Engineer: What surface does this minibinder cover on MinC, the septum formation inhibitor from an unclassified Lachnospiraceae bacterium?

The target sequence is: MTEDVMIKSYSHGLLLVLNPKSPIEDVLTTICRKFAQGREFFGSADLVLSIEGRKLSDEETDAVVQAIELNSDVHISLISLNDKMWDTRAIGQKERFYFDKAAENAKIIPRSLHSAEKVVSDTGVLILGDVPEDATVEADGNLIVTGIIRGHVLAGATIGESAYILAGGIEDAEVTIYKTSEAFRIKKKKRLLSNENEMILVQLIDGQLSCKAYEQEIL

The 90-residue starting binder is: MSALEKLRELIRRYGEDLTPEEAFEALREIMPLIKELREEGYEINPPVSIAYVRAYYRYAPGLREDVDPEAMARIVRKLLELLAEQFGLR

Folding the sequences together gives this model.
Amino acid sequence: MTEDVMIKSYSHGLLLVLNPKSPIEDVLTTICRKFAQGREFFGSADLVLSIEGRKLSDEETDAVVQAIELNSDVHISLISLNDKMWDTRAIGQKERFYFDKAAENAKIIPRSLHSAEKVVSDTGVLILGDVPEDATVEADGNLIVTGIIRGHVLAGATIGESAYILAGGIEDAEVTIYKTSEAFRIKKKKRLLSNENEMILVQLIDGQLSCKAYEQEIL
Amino acid sequence: MSALEKLRELIRRYGEDLTPEEAFEALREIMPLIKELREEGYEINPPVSIAYVRAYYRYAPGLREDVDPEAMARIVRKLLELLAEQFGLR
């Protein structure tokens, strides 16, 4: 490896591969330059950062984040060093991020859909209610449903594999992201705690739909 | 008072004679200003960001006792110079 830093983009994240033989200051300098040069490529995004190639102290990791954020419009919402990206805390932060971003540019339907209603949008879609059994939603972008999905939903018709679906629940529904579909059945959420919400995140990971749940913490 | 006005005042206070002892305190004051400048819509050019990140790395508690104070002072003086140049404060 002759470069100080290699940067790889993936769905919802950045992977930095750091040369273990390079002085940390050269690594930091290279990160600054690459993100400044690639500002338009990386765009404005909240991303999960993964680091490989060398172990970093907390202080070194903070410096890497500073180098990225000062030279780009990227915000690092979570750092995944040797931890699983999918631990409960990381998932909760990512799912809150997805909700906020989807709501900014989505077609908003402030109600449950009617039986047999069909929603087609060239954007993301935010539904403040349920998607009943006979209803259909086709979003070119991301899909958020605060209630329960029981119908047929498609996200990512145009943005592809990076699309996600966030739902309060999924029961006997057909869920598609891009070109990959699965039928899902989810047990009802337990409702013993005030302010506690459990939402389900559906993503396409390595060509397969992943369905994960999390609980929000009160902050 | 805007982040740019605060930066102007900070540059005047430390001037060109920043001592090694003052370097860590100066950086501690610069850190929130960089964040405020970004929040106010200013971009930080690469020469400034490189100098800042190099100084920031050395500010870390686990590294401060091992940092050459004169080297830190040179980096922070350069950072202040580059900030003044980018924003026309000299």
């Amino acid at each position: 490896m002759t470069e100080d830093v290699m940067i790889k983009s993936y769905s919802h994240g950045l992977l930095l591969v750091l040369n273990p033989k390079s002085p940390i200051e050269d690594v930091l300098t290279t990160i600054c330059r690459k993100f400044a040069q690639g500002r338009e490529f990386f765009g404005s995004a909240d991303l999960v950062l993964s680091i490989e190639g060398r172990k970093l102290s907390d202080e070194e990791t903070d410096a890497v984040v500073q180098a990225i954020e000062l030279n780009s419009d990227v915000h690092i919402s979570l750092i995944s060093l040797n931890d699983k990206m999918w631990d409960t805390r990381a998932i909760g932060q990512k799912e809150r991020f997805y909700f906020d971003k989807a709501a900014e540019n989505a077609k908003i339907i402030p109600r449950s859909l009617h039986s047999a209603e069909k929603v087609v949008s060239d954007t993301g879609v935010l539904i403040l209610g349920d998607v009943p059994e006979d209803a259909t939603v086709e979003a070119d972008g991301n899909l958020i449903v605060t209630g329960i999905i029981r119908g047929h939903v498609l996200a990512g018709a145009t943005i592809g594999e990076s699309a996600y679906i966030l739902a309060g629940g999924i029961e006997d529904a057909e869920v598609t992201i891009y070109k990959t579909s699965e039928a899902f059945r989810i047990k009802k959420k337990k409702r013993l705690l005030s302010n506690e919400n459990e939402m389900i995140l559906v993503q396409l990971i390595d060509g397969q739909l992943s369905c994960k749940a999390y609980e929000q913490e009160i902050l | 008072m805007s982040a740019l006005e605060k930066l102007r005042e900070l540059i005047r206070r430390y001037g060109e004679d920043l001592t090694p002892e003052e370097a860590f305190e100066a950086l501690r004051e610069i850190m929130p200003l960089i964040k405020e400048l970004r929040e106010e819509g200013y971009e930080i050019n690469p020469p400034v960001s490189i100098a800042y990140v190099r100084a920031y790395y050395r500010y870390a508690p686990g590294l401060r006792e091992d940092v050459d104070p004169e080297a830190m002072a040179r980096i922070v003086r350069k950072l202040l110079e580059l900030l003044a140049e980018q924003f026309g404060l000299r």

Analyst: A mostly helical face, with target L28, C32, A63 and A67 forming a nonpolar middle. Acidic E25, E59, E60 and D62 lie toward one end, and L70 and N71 toward the other. The binder lays its third helix along this face. Every structure and outcome here is computed, not measured.

Engineer: The first mutant carries Y56F and P61K in that helix. Y56 rests against target D62, A63 and Q66, while P61 has no regular partner. What happens?

Analyst: Predicted binding is stronger, and this becomes the current lead. F56 keeps the same neighbors, K61 grazes target E59, and binder R64 gains a salt bridge to E59. Removing a mid-helix proline or adding positive charge near acids may help, but the two changes can't be separated.

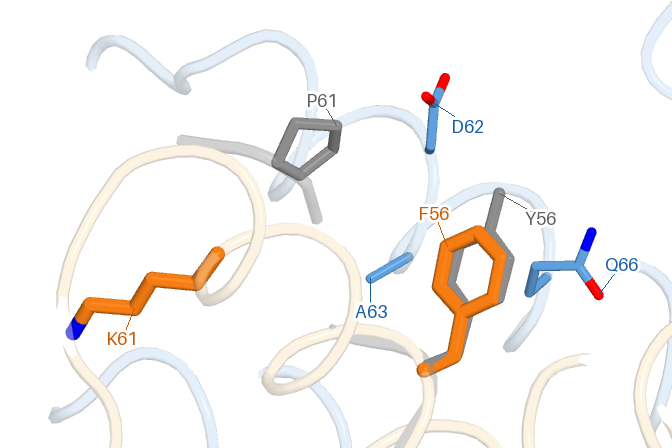
The Y56F, P61K mutant near target D62, A63 and Q66, with old side chains gray, new ones orange and target residues blue. Only one of the repeated predictions is pictured each time, with dashes for its possible hydrogen bonds; the text follows the consensus of the predictions, so the two can differ.

Engineer: What about Y52L with Y57W? Y52 leans on target L70, and Y57 lies among target residues including I24, E25, L28 and E60.

Analyst: Predicted binding is far weaker, with no reliable placement of the binder. Tryptophan may be too bulky, or leucine may cover L70 poorly.

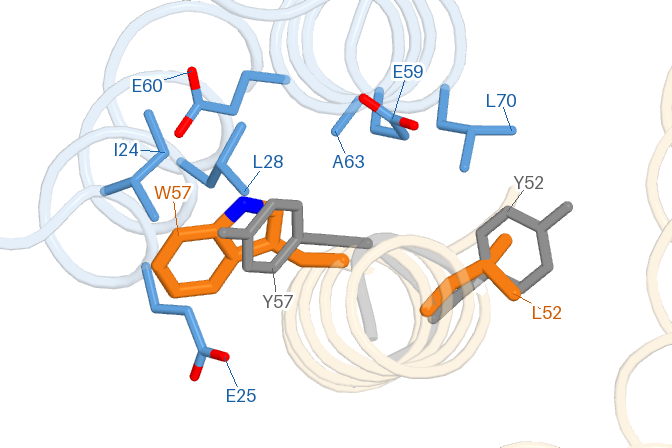
Y57W and Y52L laid onto the earlier pose, near target I24, E25, L28, E60 and L70.

Engineer: Suppose Y52L comes with V53T instead. V53 sits against target L28, C32, A63, Q66 and A67.

Analyst: Again predicted binding is much weaker and the pose uncertain. Threonine would put a hydroxyl into a largely nonpolar patch, though Y52L is a suspect in both mutants.

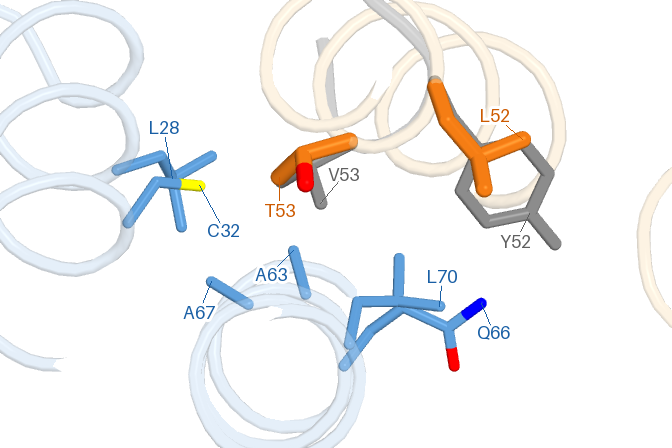
V53T and Y52L, with target L28, C32, A63, Q66, A67 and L70.

Engineer: How do R38K and R54I fare? R38, in the second helix, hydrogen bonds to the backbone of target E69 and S72, touches L70 and sits near positive R39. R54 forms a salt bridge with target E25.

Analyst: They give stronger predicted binding, and both carry forward into the current lead. K38 keeps those contacts and adds a salt bridge to target D73, while I54 rests against E25. Either the added bridge or the nonpolar packing could be responsible.

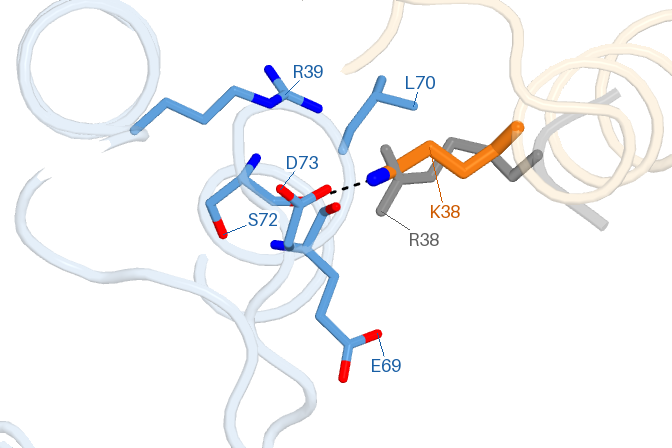
R38K beside target R39, E69, L70, S72 and D73.

Engineer: And K38E alone, reversing the charge that meets those backbone groups and target D73?

Analyst: Predicted binding becomes far weaker. E38 retains only the contact with target L70. Glutamate cannot donate hydrogen bonds to backbone carbonyls and would repel D73, which probably explains the loss.

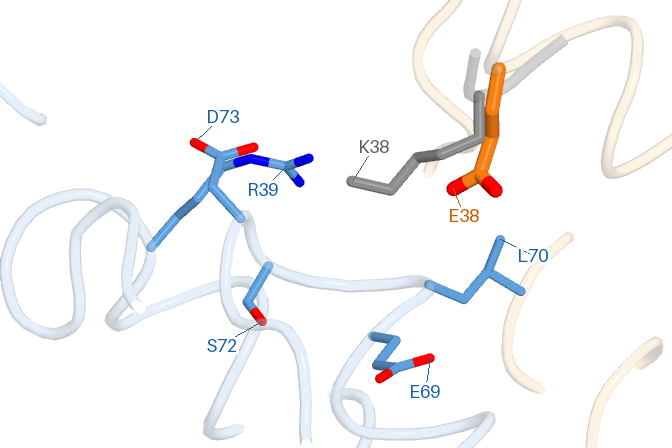
K38E with target R39, E69, L70, S72 and D73.

Engineer: S49, in the third helix, touches target L70 and hydrogen bonds to N71. What does S49A do?

Analyst: It leaves predicted binding much weaker. A49 still touches L70, but the bond to N71 is gone. Binder K38 also loses its bridge to target D73, while binder I54 gains contact with target L28. Since only a hydroxyl is removed, its hydrogen bond looks like an anchor.

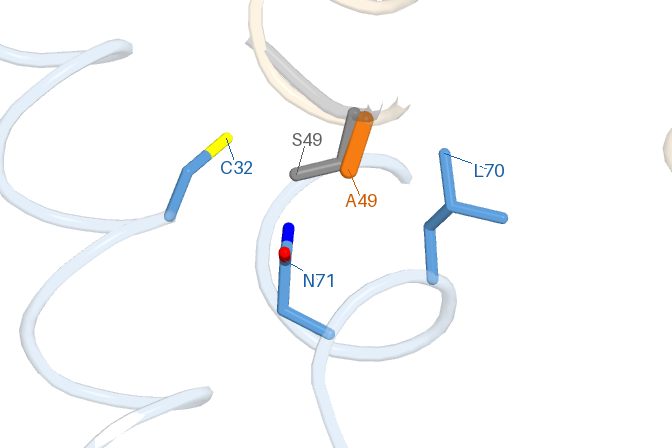
S49A near target C32, L70 and N71.

Engineer: Take P46M with R58A. P46, in a loop, brushes target A36 and N71, and R58 has a salt bridge to target E25.

Analyst: Predicted binding is far weaker here. M46 lies against target R33, and A58 has no lasting contact. Binder Y57 loses target E25, though binder R64 adds packing against target E59. A looser loop or the cut-back side chain at 58 could contribute.

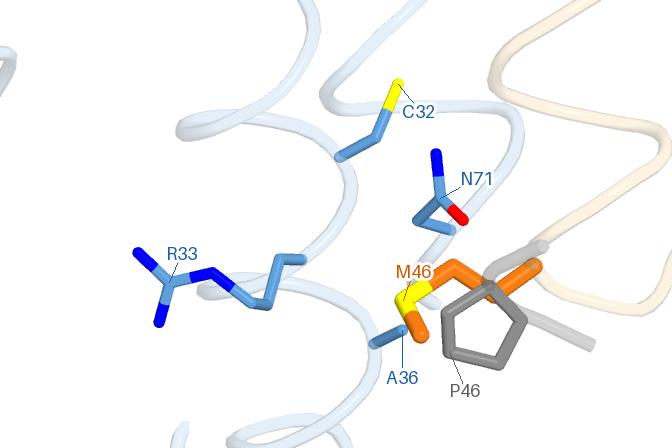
P46M near target C32, R33, A36 and N71.

Engineer: What about I54A and Y57L? I54 touches target E25, and Y57 spans target I24, E25, L28, E59, E60 and A63.

Analyst: The result is much weaker predicted binding and a shifted pose. A54 loses its partner and L57 reaches only E60. Binder V53 comes away from target C32 and Q66, and binder K38 from target D73. Shrinking both side chains probably leaves too little to seat the helix.

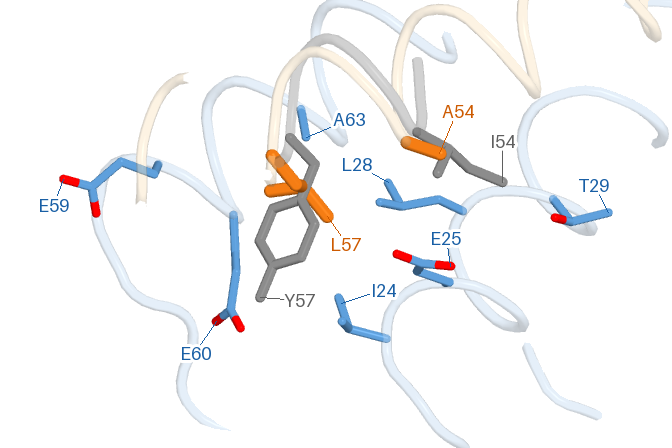
Y57L and I54A, with target I24, E25, L28, E59, E60 and A63.

Engineer: Now V48A with R58L. V48 has no regular target contact, and R58 pairs with target E25.

Analyst: Predicted binding is about the same, so the current lead stays. Neither new residue holds a contact, and binder K38, V53 and Y57 lose target D73, Q66 and E25 respectively. The R58 bridge appears dispensable, so its loss alone is a poor explanation for the P46M, R58A result.

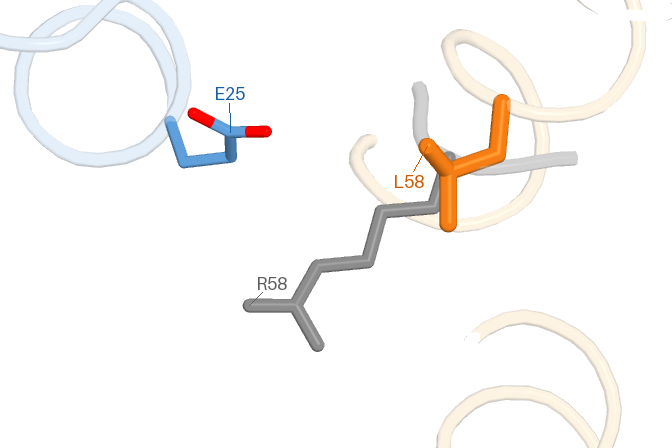
R58L beside target E25.

Engineer: How about E43G and S49N? Loop residue E43 lies against target R39 in a salt bridge, and S49 meets target L70 and N71.

Analyst: Far weaker binding is predicted, and the binder finds no dependable pose. Asparagine may not fit where serine does, and glycine may slacken the loop. Neither is tested alone.

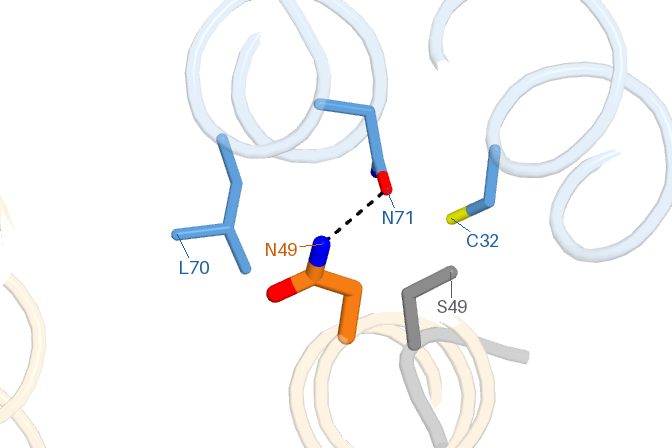
S49N with target C32, L70 and N71.

Engineer: What does V53A do by itself, where valine meets target L28, C32, A63, Q66 and A67?

Analyst: Predicted binding is much weaker, and the binder moves. A53 only skims L28, C32, A63 and A67. Valine's branches probably fill this shallow nonpolar hollow in a way alanine cannot.

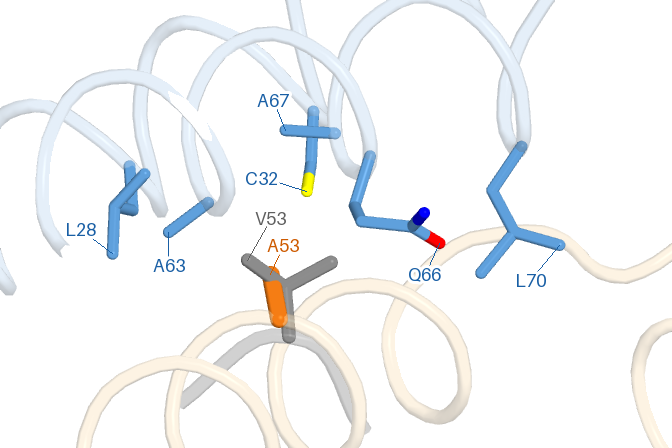
V53A among target L28, C32, A63, Q66, A67 and L70.

Engineer: And a larger residue in that hollow, V53L, together with I50H? I50 rests on target T29 and C32.

Analyst: That pair makes predicted binding far weaker, with no trustworthy pose. Leucine may overfill the hollow, or polar histidine may suit the surface around C32 poorly.

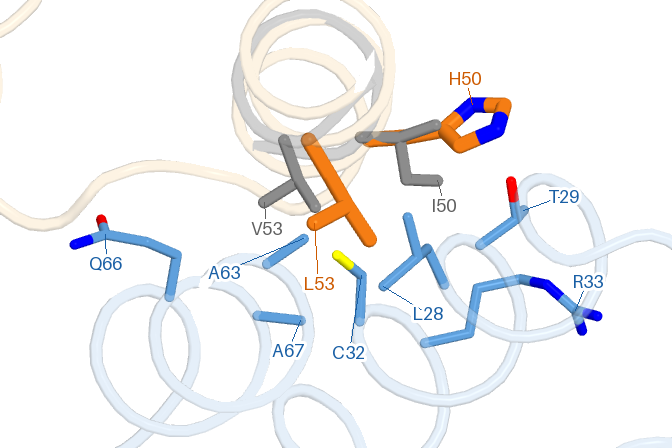
V53L and I50H laid onto the earlier pose, with target L28, T29, C32, A63 and A67.

Engineer: Consider I50V with F56I. I50 touches target T29 and C32, and the F56 ring covers target D62, A63 and Q66.

Analyst: Predicted binding turns much weaker. V50 keeps both neighbors, but I56 makes no lasting contact, and binder K38 loses target D73. That points toward the missing ring, although I50V may share the cost.

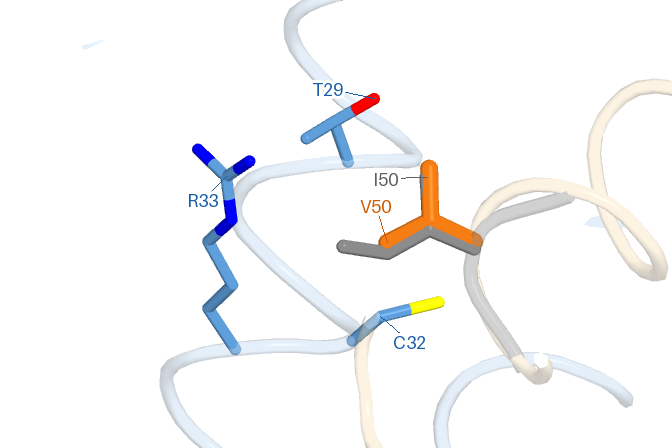
I50V near target T29, C32 and R33.

Engineer: What about E43R alone, replacing the glutamate that pairs with target R39?

Analyst: Predicted binding is stronger, and this is now the current lead. R43 lies against R39 despite their like charges, while binder K38 is no longer near target R39 or bridged to D73. The contacts don't explain the gain, but they suggest neither salt bridge is essential.

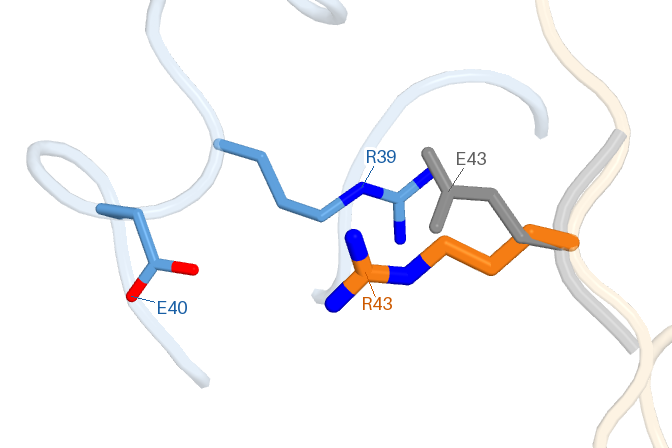
E43R beside target R39 and E40.

Engineer: Then P46E with F56Y? In the current lead, P46 touches target A36, and F56 meets target D62, A63, Q66 and L192.

Analyst: Predicted binding is essentially unchanged, and neither change is kept. E46 forms a salt bridge with target R33. Y56 hydrogen bonds to D62 and keeps Q66 and L192 but not A63, while binder Y57 loses target E59. The new polar contacts may just offset the lost packing.

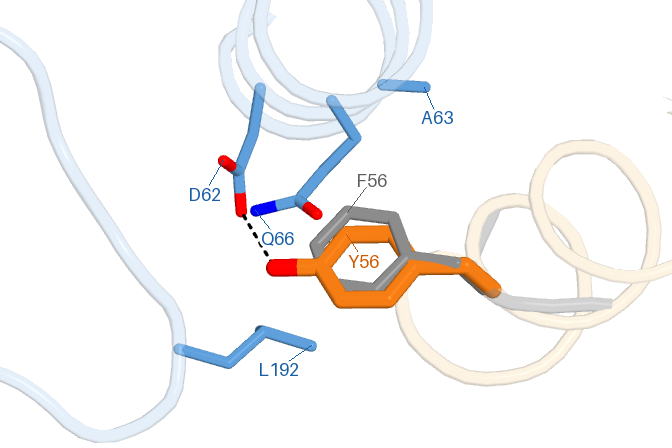
F56Y with target D62, A63, Q66 and L192.

Engineer: And F56Y at that same site, paired with R43N, which replaces the arginine against target R39?

Analyst: Weaker binding is predicted, with a shift in pose. N43 hydrogen bonds to R39. Y56 bonds to target D62 and touches A63 and Q66 but loses L192, and binder P46 leaves target A36. F56Y is tolerated beside P46E, so suspicion falls on the shorter, uncharged N43, without isolating it.

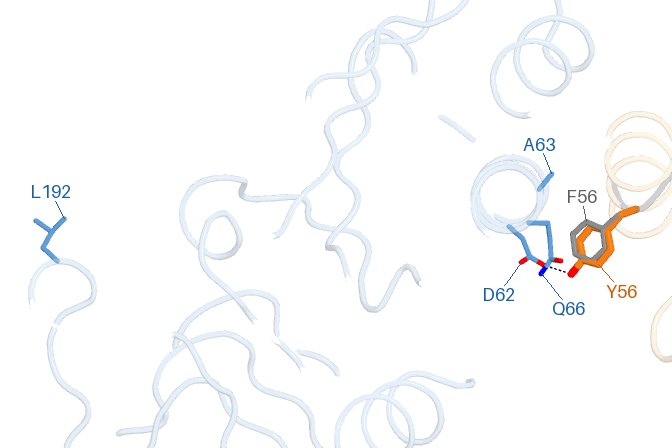
F56Y in the R43N mutant, with target D62, A63, Q66 and L192.

Engineer: What of M31K with N45I? M31, in the second helix, grazes target L192 and L193, and loop residue N45 has no regular partner.

Analyst: Predicted binding is far weaker and the pose shifts. K31 brushes target Q66 and I45 brushes target N197, while binder I50 loses target R33 and binder F56 loses target L192. A charge near those leucines or a reshaped loop might displace the binder.

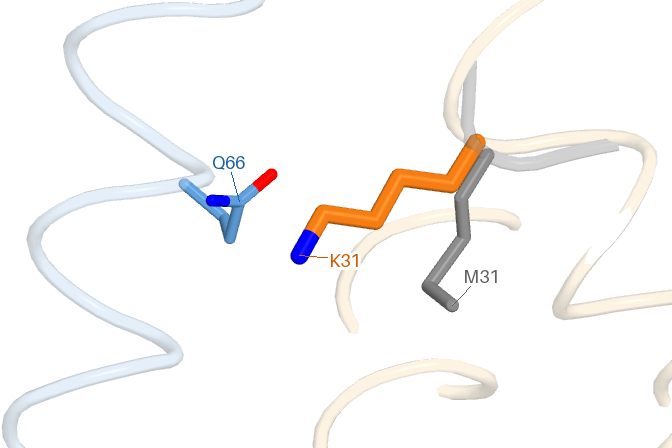
M31K near target Q66, with the old binder laid onto the new pose.

Engineer: Which design comes out best overall?

Analyst: The one carrying R38K, E43R, R54I, Y56F and P61K. Its predicted binding is far stronger than the starting binder's, and its interface is modelled with confidence.

Its sequence is: MSALEKLRELIRRYGEDLTPEEAFEALREIMPLIKELKEEGYRINPPVSIAYVIAFYRYAKGLREDVDPEAMARIVRKLLELLAEQFGLR

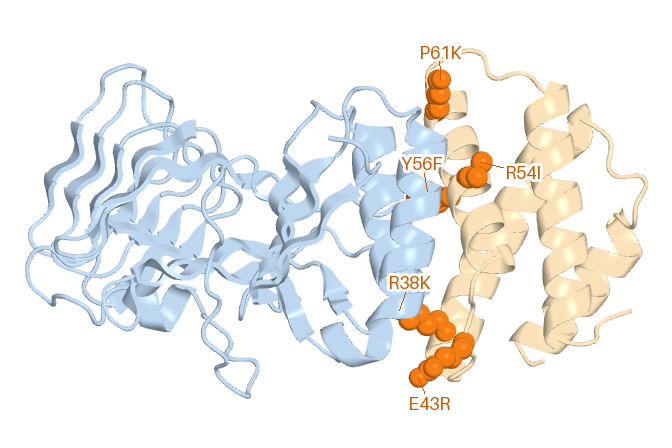
The whole final complex, with the target pale blue, the binder pale orange and side chains that differ from the start as orange spheres.

Engineer: So what does this target want from a binder?

Analyst: The predictions favor a helix with closely fitted nonpolar side chains and polar anchors toward one end. Single changes give the clearest evidence: valine at binder 53 against target L28, C32 and A67, serine at 49 bonding to target N71, and a positive donor at 38 for the backbone of target E69 and S72. Arginine also beats glutamate at 43, for unclear reasons.

Paired changes support, less firmly, an aromatic ring at 56 over target D62 and Q66, tyrosine at 57 across target I24 to L28 and the acids nearby, tyrosine at 52 on target L70, and isoleucines at 50 and 54 against target C32 and E25 respectively.

The predictions argue against an acid at 38, removing the hydroxyl at 49 or shrinking 53, and more tentatively against bulkier or polar replacements at 50 and 53. Salt bridges at the rim, such as binder R58 to target E25, appear to matter less than a snug center and those hydrogen bonds.